# Side-chain swaps in an antibody Fv against a Streptomyces DUF1398 protein

The surface that the binder covers on this DUF1398 domain-containing protein from Streptomyces combines helices, strands and loops, and mixes hydrophobic with polar side chains.

Target sequence: MRQAGVTRCRMAVPANAFLYLTEHGDVVVQGEPLVTGFALAPQFDEAALIAALRADQAGETTFPEFVRGCWDAGIVWYDVDTAARTCTYYGAGGDSYTENYPTVTLP

Starting Fv: VH: EVQLVQSGAEVKKPGESLKISCKGSGYTFTDFRIGWVRQMPGKGLEWMGIIILEYDAIRYSPSFQGQVTISADKSITTAYLQWSSLKASDTAMYYCARESPPHSEVPSLLWGQGTLVTVSS VL: DIVMTQTPLSSPVTLGQPASISCRSSQSLKNYLGYILLSWLQQRPGQPPRLLIYEVSNRASGVPDRFSGSGAGTDFTLKISRVEAEDVGVYYCMQSTKGSHTFGGGTKVEIK

This is the structural model for those sequences.
């Protein structure tokens, strides 16, 4: 990811698929989907999303558990912007939540 | 200079308590995580647990849950590993390791010098 | 628990020849930001471990370019292109996707 020149990636939550935007072209990496076929996204629930984020950041959840938590909070995809150091989580109805992740710079 | 300096070697008897320390210096202590690793004589590395200082969370590996206590004192930038009742099988080298969060610009893992703990009757 | 299976147990090599160490995880090591949290450590005799490779293929500061890492899926490889005397020691893969990290069993690299 870092050495590939990735500037942004998008995670499609129900498909469990990462799209990496690299200087050498776009790359898709897919895990086991949460949803196949038709499913309506739950309502966007910012408080539930934040709870899932804090649990995962504290090491309490696996990535599959986090992905399930995002879907249950109404998240259909999220974008990681490596330059801006932000994650933006999107619901189906146009709602979103953006969070900065801190820079840790060694001396 | 960024450093992790661990407390000195310990010789103990079974049933005694012990608290060993890992002092971090040269960096912002609460921006990083401190893990503890056991290495029994002649054996590989075993992750014991980690204190995730940015979220005030502690996670133990299953085989160490309930066997040790991990803690920290932010005011003196020091992490601790503690036993309430040592066993001979606790004889090992213990390392602390400073781990950057996964979102760090330059991920790092910095190791202390180790603390040898010998438990024998 | 994520099991890290490392082979070989021991790798005796002639000076200047390559070495290759394999590691397999029982599940994906990807985090929510899309990073694969697989690291390689070196422990020289009588020393603490040190970080060689992070996130599959990135060399840590001060690590010579004769060390390289690669991986696909749950299979990962550390290569030393030309083994030097200072490379003697035990090498570990490590996953760090949760607060409960796990190590491979270690591979001893030694000069024959």
């Amino acid at each position: 990811m870092r050495q590939a020149g990735v500037t942004r990636c998008r995670m499609a939550v129900p498909a469990n698929a990462f799209l990496y935007l690299t200087e050498h072209g776009d790359v898709v990496v897919q895990g086991e989907p949460l949803v196949t076929g038709f499913a309506l996204a739950p309502q966007f629930d910012e408080a539930a999303l934040i709870a899932a984020l804090r649990a995962d950041q504290a090491g309490e959840t696996t990535f599959p558990e986090f992905v399930r938590g995002c879907w249950d909070a109404g998240i259909v995809w999220y974008d990681v912007d490596t330059a801006a150091r932000t994650c933006t989580y999107y619901g189906a109805g146009g709602d979103s939540y953006t969070e900065n992740y801190p820079t840790v710079t060694l001396p | 200079e960024v450093q992790l300096v661990q407390s000195g070697a310990e010789v103990k008897k079974p049933g005694e308590s012990l608290k060993i320390s890992c002092k971090g210096s040269g960096y912002t202590f609460t921006d990083f995580r401190i893990g503890w690793v056991r290495q029994m004589p002649g054996k590989g590395l075993e992750w014991m647990g980690i204190i995730i200082l940015e979220y005030d969370a502690i996670r133990y590996s299953p085989s160490f849950q309930g066997q040790v206590t991990i803690s920290a004192d932010k005011s003196i930038t020091t992490a601790y590993l503690q036993w309430s009742s040592l066993k001979a099988s606790d004889t090992a080298m213990y390392y602390c390791a400073r781990e950057s969060p996964p979102h760090s610009e330059v991920p790092s893992l910095l190791w202390g010098q180790g603390t040898l703990v010998t438990v024998s009757s | 628990d994520i099991v890290m299976t490392q082979t070989p147990l021991s790798s005796p090599v002639t000076l200047g020849q390559p070495a290759s160490i394999s590691c397999r995880s029982s599940q994906s090591l990807k985090n929510y930001l899309g990073y694969i949290l697989l690291s390689w450590l070196q422990q020289r005799p009588g020393q603490p471990p040190r970080l060689l490779i992070y996130e599959v293929s990135n060399r840590a500061s001060g690590v010579p370019d004769r060390f390289s890492g690669s991986g696909a899926g749950t299979d990962f490889t550390l290569k030393i292109s030309r083994v030097e005397a200072e490379d003697v020691g035990v090498y570990y893969c490590m996953q760090s996707t949760k607060g409960s990290h796990t190590f491979g069993g270690g591979t001893k690299v030694e000069i024959k």

All structures and binding effects described here are computed, so however plausible, they remain unmeasured predictions. Binder residues carry the prefix H: (heavy chain) or L: (light chain), and target residues have none. Numbering is sequential along each chain. Each variant is compared with the reference, the best design up to that point.

## Heavy-chain loops and CDR-L1

H:F32->G removes an aromatic ring from CDR-H1. Its contacts are unknown, because the starting Fv cannot be placed reliably on the target. The variant shows reduced predicted binding and is dropped. Its placement is also uncertain, so contacts cannot explain the result.

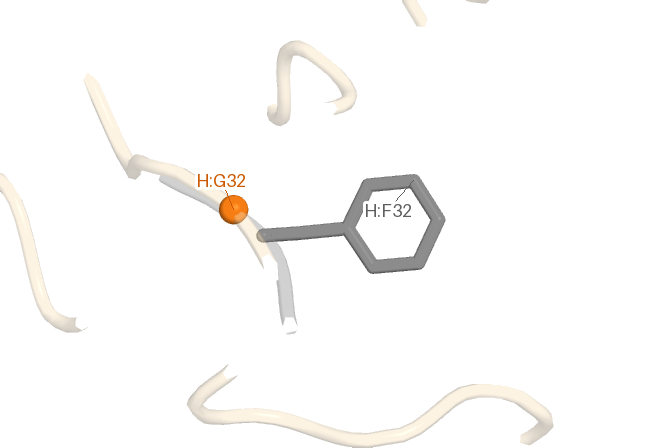
H:F32->G, with the old binder overlaid on the new pose and no target residue near enough to draw; close-ups show old side chains in gray, new ones in orange and target residues in blue. Dashes in these pictures mark polar contacts in a single prediction; a bond that most other predictions lack is treated as absent in the text.

L:L33->F/L:Y35->L adds one ring to CDR-L1 and removes another, at positions with no assigned partners. The pair makes for a worse predicted binder. No dependable pose emerges, and the two effects cannot be separated.

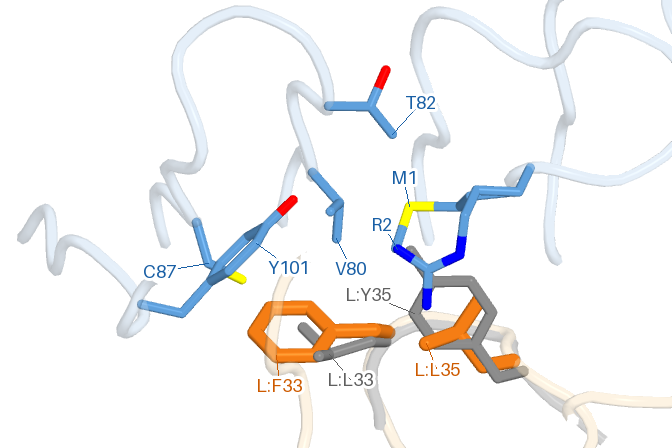
L:L33->F/L:Y35->L with target M1, R2, V80, T82, C87 and Y101.

H:Y55->F/H:H103->D removes a hydroxyl from CDR-H2 and puts an acid in CDR-H3, again with the original contacts unknown. Per the model, this probably impairs recognition. The docking remains unresolved and offers no reason, and the starting Fv stays the reference.

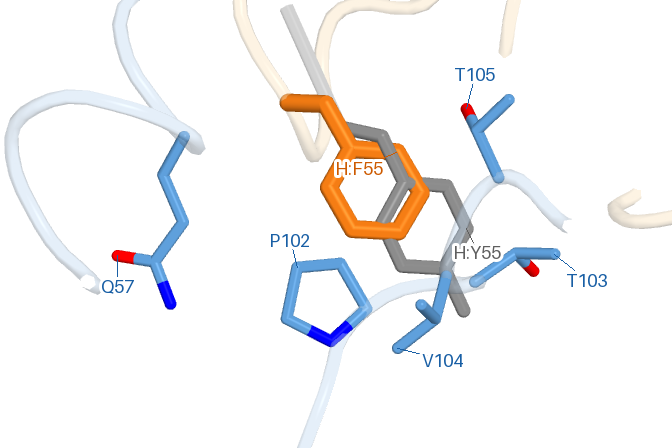
H:Y55->F, with the old binder overlaid on the new pose, and target Q57 and P102 to T105.

## CDR-L3 and CDR-L2

L:K98->N replaces a long, positive CDR-L3 side chain, whose partners are undefined, with a short, neutral amide. The variant shows improved predicted binding and becomes the reference. The complex now has a credible pose, in which L:N98 rests against T61 and hydrogen-bonds to its backbone. Asparagine probably suits a close approach to this loop better than the more flexible lysine.

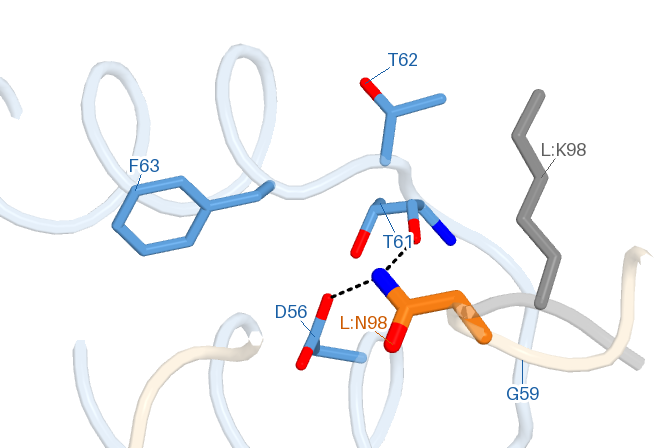
L:K98->N with target D56, G59, T61, T62 and F63.

L:N58->Y enlarges a CDR-L2 residue that lies against Q3. The swap makes for an essentially unchanged predicted binder and is not kept. Tyrosine touches R2 and Q3 and hydrogen-bonds to the backbone of M1, R2 and Q3. Ordering a flexible chain end may cost as much as these bonds provide.

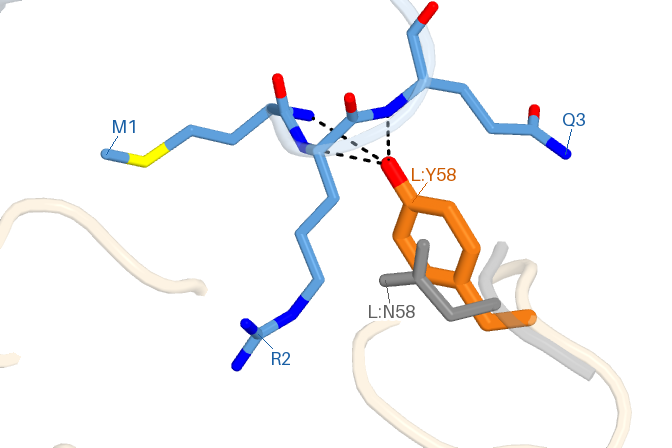
L:N58->Y with target M1, R2 and Q3.

L:E55->K reverses the charge of a CDR-L2 residue that packs against R2 and forms a salt bridge with it. Per the model, this probably impairs recognition severely. The variant has no reliable pose, and repulsion between lysine and R2 is a likely cause.

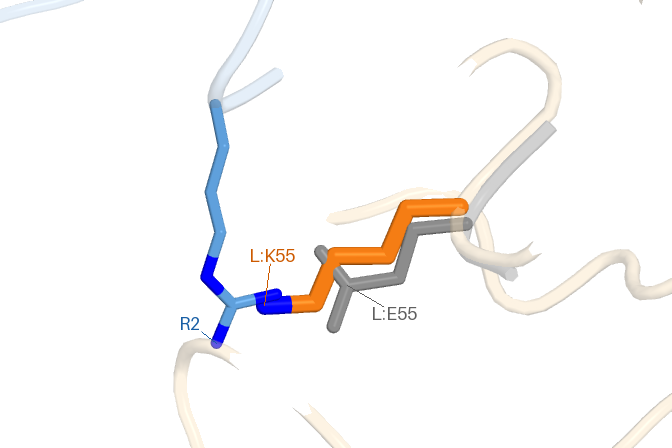
L:E55->K overlaid on the reference pose, with target R2.

## CDR-H1 and CDR-L1

H:Y27->T shrinks a CDR-H1 aromatic that has no consistent contact with the target. The variant shows sharply reduced predicted binding and cannot be placed with confidence. Contacts do not explain this, although the ring may support the shape of its own loop.

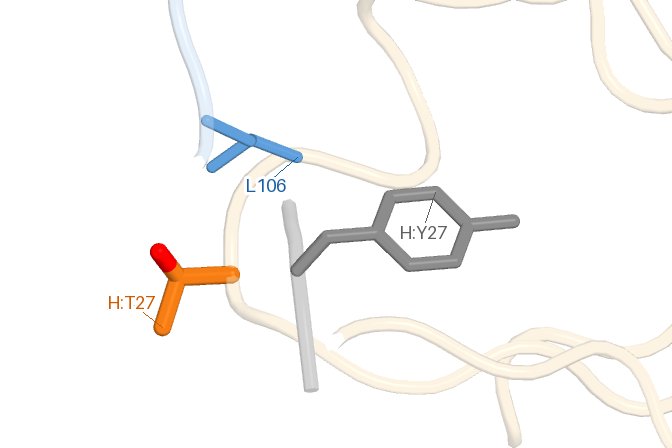
H:Y27->T overlaid on the reference pose, with target L106.

L:L33->F, now without the swap at L:Y35, replaces a leucine nestled against the strand residues V80 and Y101. It makes for a far worse predicted binder, with no settled pose. Both variants carrying this phenylalanine fare poorly, which suggests that a rigid ring fits the site less well than a branched aliphatic chain.

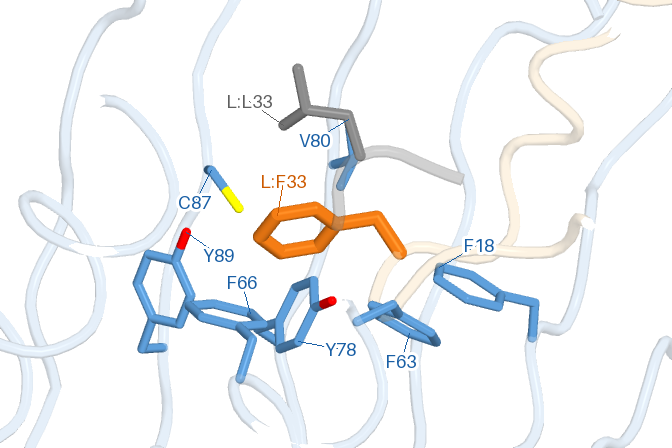
L:L33->F overlaid on the reference pose, with target F18, F63, F66, Y78, V80, C87 and Y89.

## CDR-H3 and the light-chain loops

H:H103->Y/L:N58->Y introduces two tyrosines. H:H103 lies against Y101 and P102 and hydrogen-bonds to R85 through its own backbone, while L:N58 touches Q3. Per the model, the pair probably leaves recognition intact, and the reference stands. Both tyrosines retain those contacts. Elsewhere, L:L33 reaches C87 and L:Y35 gains packing and a hydrogen bond with Y101, while H:E105 loses R2 and T103. These changes may cancel out.

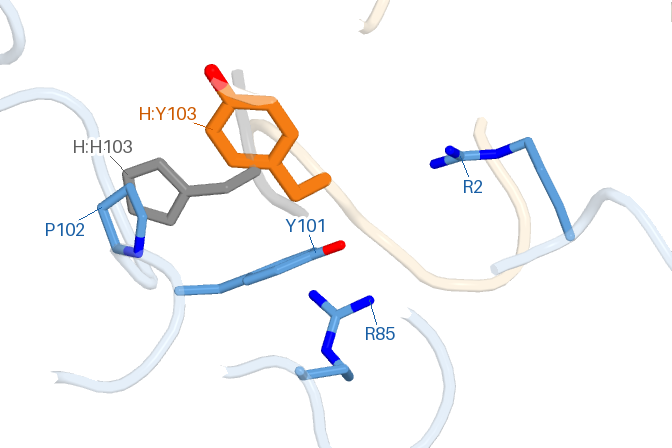
H:H103->Y with target R2, R85, Y101 and P102.

H:P101->L/L:N98->D replaces the CDR-H3 proline resting on V104 and puts a charge on the residue bonded to the T61 backbone. The variant shows greatly reduced predicted binding, and its pose is uncertain. Leucine may loosen the loop, and the aspartate side chain cannot donate a hydrogen bond, but this variant does not distinguish the two.

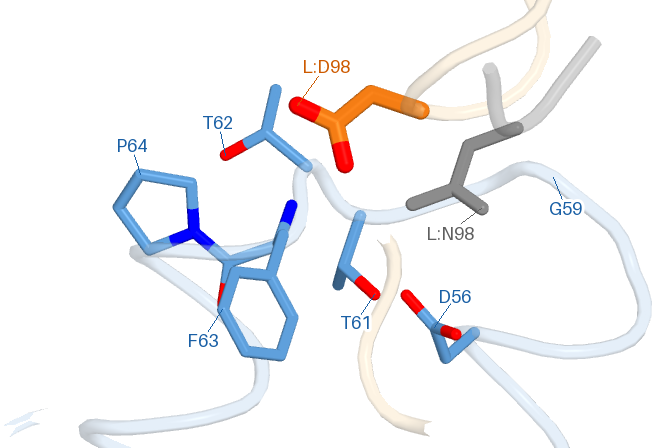
L:N98->D overlaid on the reference pose, with target D56, G59 and T61 to P64.

L:N31->W puts a bulky indole in CDR-L1, where asparagine only grazes F18 and F63. It makes for a much worse predicted binder that no longer docks convincingly. Despite the aromatic neighbors, there may be too little room, or the loop may need asparagine to hold its shape.

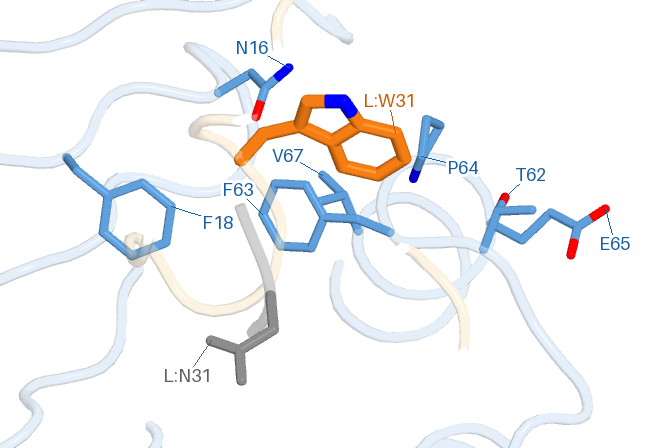
L:N31->W overlaid on the reference pose, with target N16, F18, T62 to E65 and V67.

H:P101->L alone changes the proline on V104 while retaining L:N98. Per the model, it probably impairs recognition greatly, and no trustworthy pose remains. Proline restricts the backbone and may hold CDR-H3 in a shape that fits the target. This swap could account for the earlier paired result, leaving the effect of L:N98->D unknown.

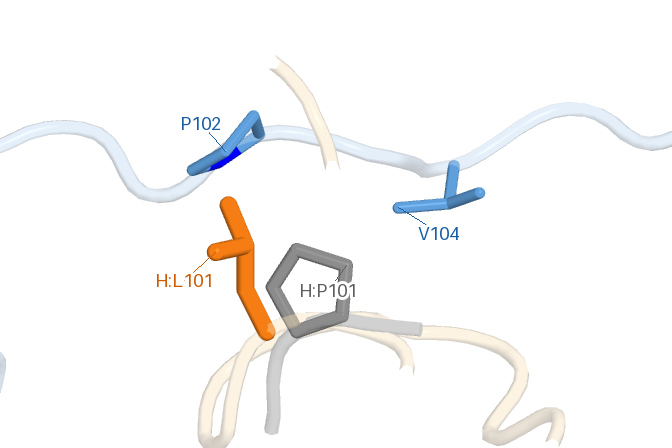
H:P101->L with target P102 and V104.

## The helical surface around Q57

L:Y32->W alters a CDR-L1 tyrosine seated among L53, Q57, F63 and F66, which hydrogen-bonds to Q57 and, through its backbone, to Y78. The variant shows much weaker predicted binding, and its contacts cannot be assigned. Tryptophan is wider and lacks the hydroxyl, so it probably disturbs both the packing and the bond to Q57.

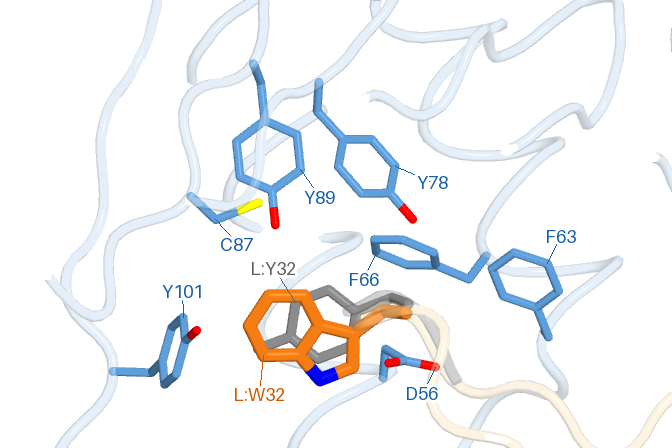
L:Y32->W with target D56, F63, F66, Y78, C87, Y89 and Y101.

H:R33->Y/L:N58->H replaces a CDR-H1 arginine that hydrogen-bonds to the Q57 backbone, along with the asparagine beside Q3. The pair makes for a far worse predicted binder without a dependable pose. Because L:N58 tolerates tyrosine, loss of the arginine is the likelier cause, but neither swap is tested alone.

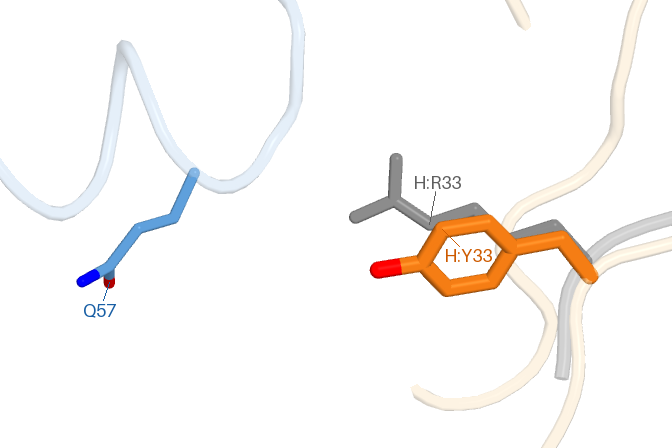
H:R33->Y overlaid on the reference pose, with target Q57.

## CDR-H3 and the target's chain ends

H:R98->F removes a positive charge at the base of CDR-H3, where arginine just brushes L106. Per the model, recognition probably stays about the same, and the swap is not kept. Phenylalanine finds no lasting partner. The H:R33 bond to Q57 disappears, as does the packing of H:H103 on P102 and of L:N98 on T61, suggesting that these particular contacts are dispensable.

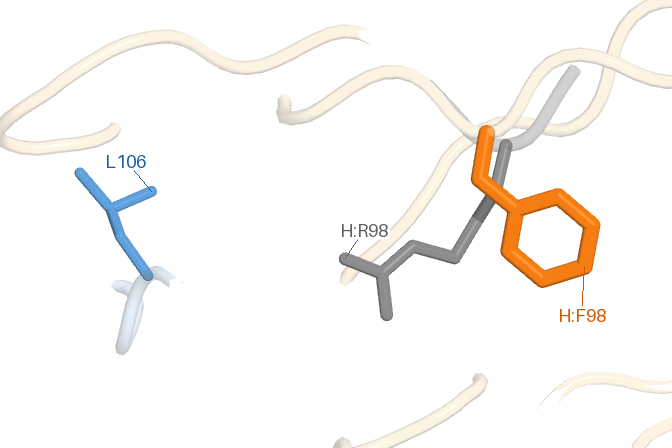
H:R98->F with target L106.

H:R98->M/H:E105->A replaces the same arginine together with a glutamate that touches T103 and hydrogen-bonds to R2 through its own backbone. The variant shows improved predicted binding and becomes the reference. Neither new residue contacts the target consistently. New packing joins H:Y55 to R54, H:H103 to V104 and H:L109 to L106, while R2 loses its contacts with H:P107 and L:Y35 and its salt bridge to L:E55. The less charged loop may settle better against the hydrophobic C-terminal tail, though neither swap can be credited alone.

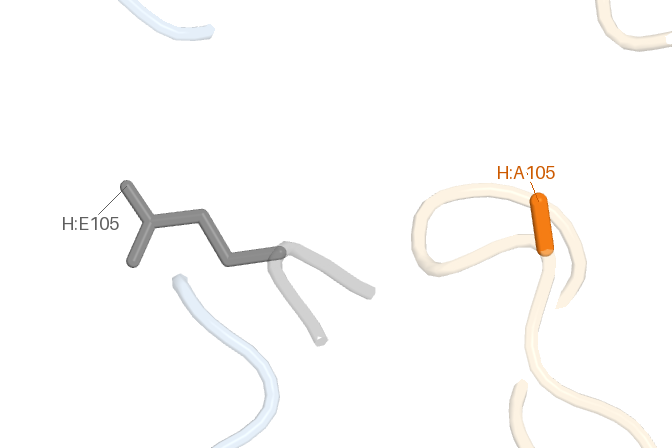
H:E105->A, with the old binder overlaid on the new pose and no target residue near enough to draw.

## CDR-L1 and the strand surface

L:K30->L replaces a lysine lying against the hydrophobic F18 and V29. It makes for a better predicted binder and is kept. Leucine retains only the F18 contact, while L:Y35 regains R2 and H:L109 leaves L106. It probably covers F18 without the cost of drawing a charge out of water.

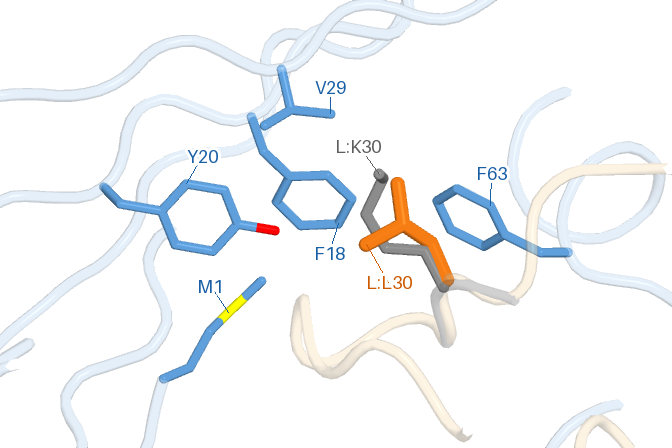
L:K30->L with target M1, F18, Y20, V29 and F63.

## The whole interface

The best design carries H:R98->M/H:E105->A/L:K30->L/L:K98->N. It is predicted to bind far better than the starting Fv, with moderate confidence in the modelled interface.

Final Fv: VH: EVQLVQSGAEVKKPGESLKISCKGSGYTFTDFRIGWVRQMPGKGLEWMGIIILEYDAIRYSPSFQGQVTISADKSITTAYLQWSSLKASDTAMYYCAMESPPHSAVPSLLWGQGTLVTVSS VL: DIVMTQTPLSSPVTLGQPASISCRSSQSLLNYLGYILLSWLQQRPGQPPRLLIYEVSNRASGVPDRFSGSGAGTDFTLKISRVEAEDVGVYYCMQSTNGSHTFGGGTKVEIK

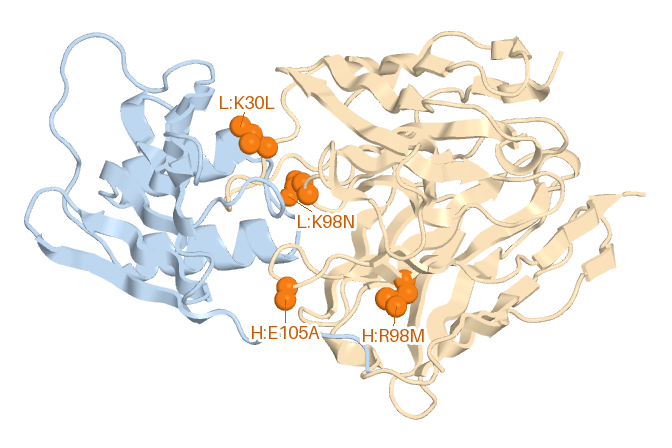
The final complex, with the target in pale blue, the binder in pale orange and side chains that differ from the start as orange spheres.

The predictions favor a closely fitted CDR-L1, with tyrosine at L:32 among the helical residues and leucines at L:30 and L:33 against F18 and V80. Around these, they favor a short amide at L:98 for the T61 backbone, an acid at L:55 for R2 (the salt bridge is present in the final model) and, less certainly, arginine at H:33 near Q57.

Along the C-terminal tail, they favor proline at H:101 on V104 and aromatic rings at H:27 and H:32, both of which join H:M98 around L106 in the final model. The uncharged H:M98 and H:A105 are supported only as a pair.

They argue against a positive charge facing R2, larger rings at L:31 to L:33, leucine in place of H:P101 and trimming the CDR-H1 aromatics. Adding contacts with the target's N-terminus through L:58 brings no predicted gain.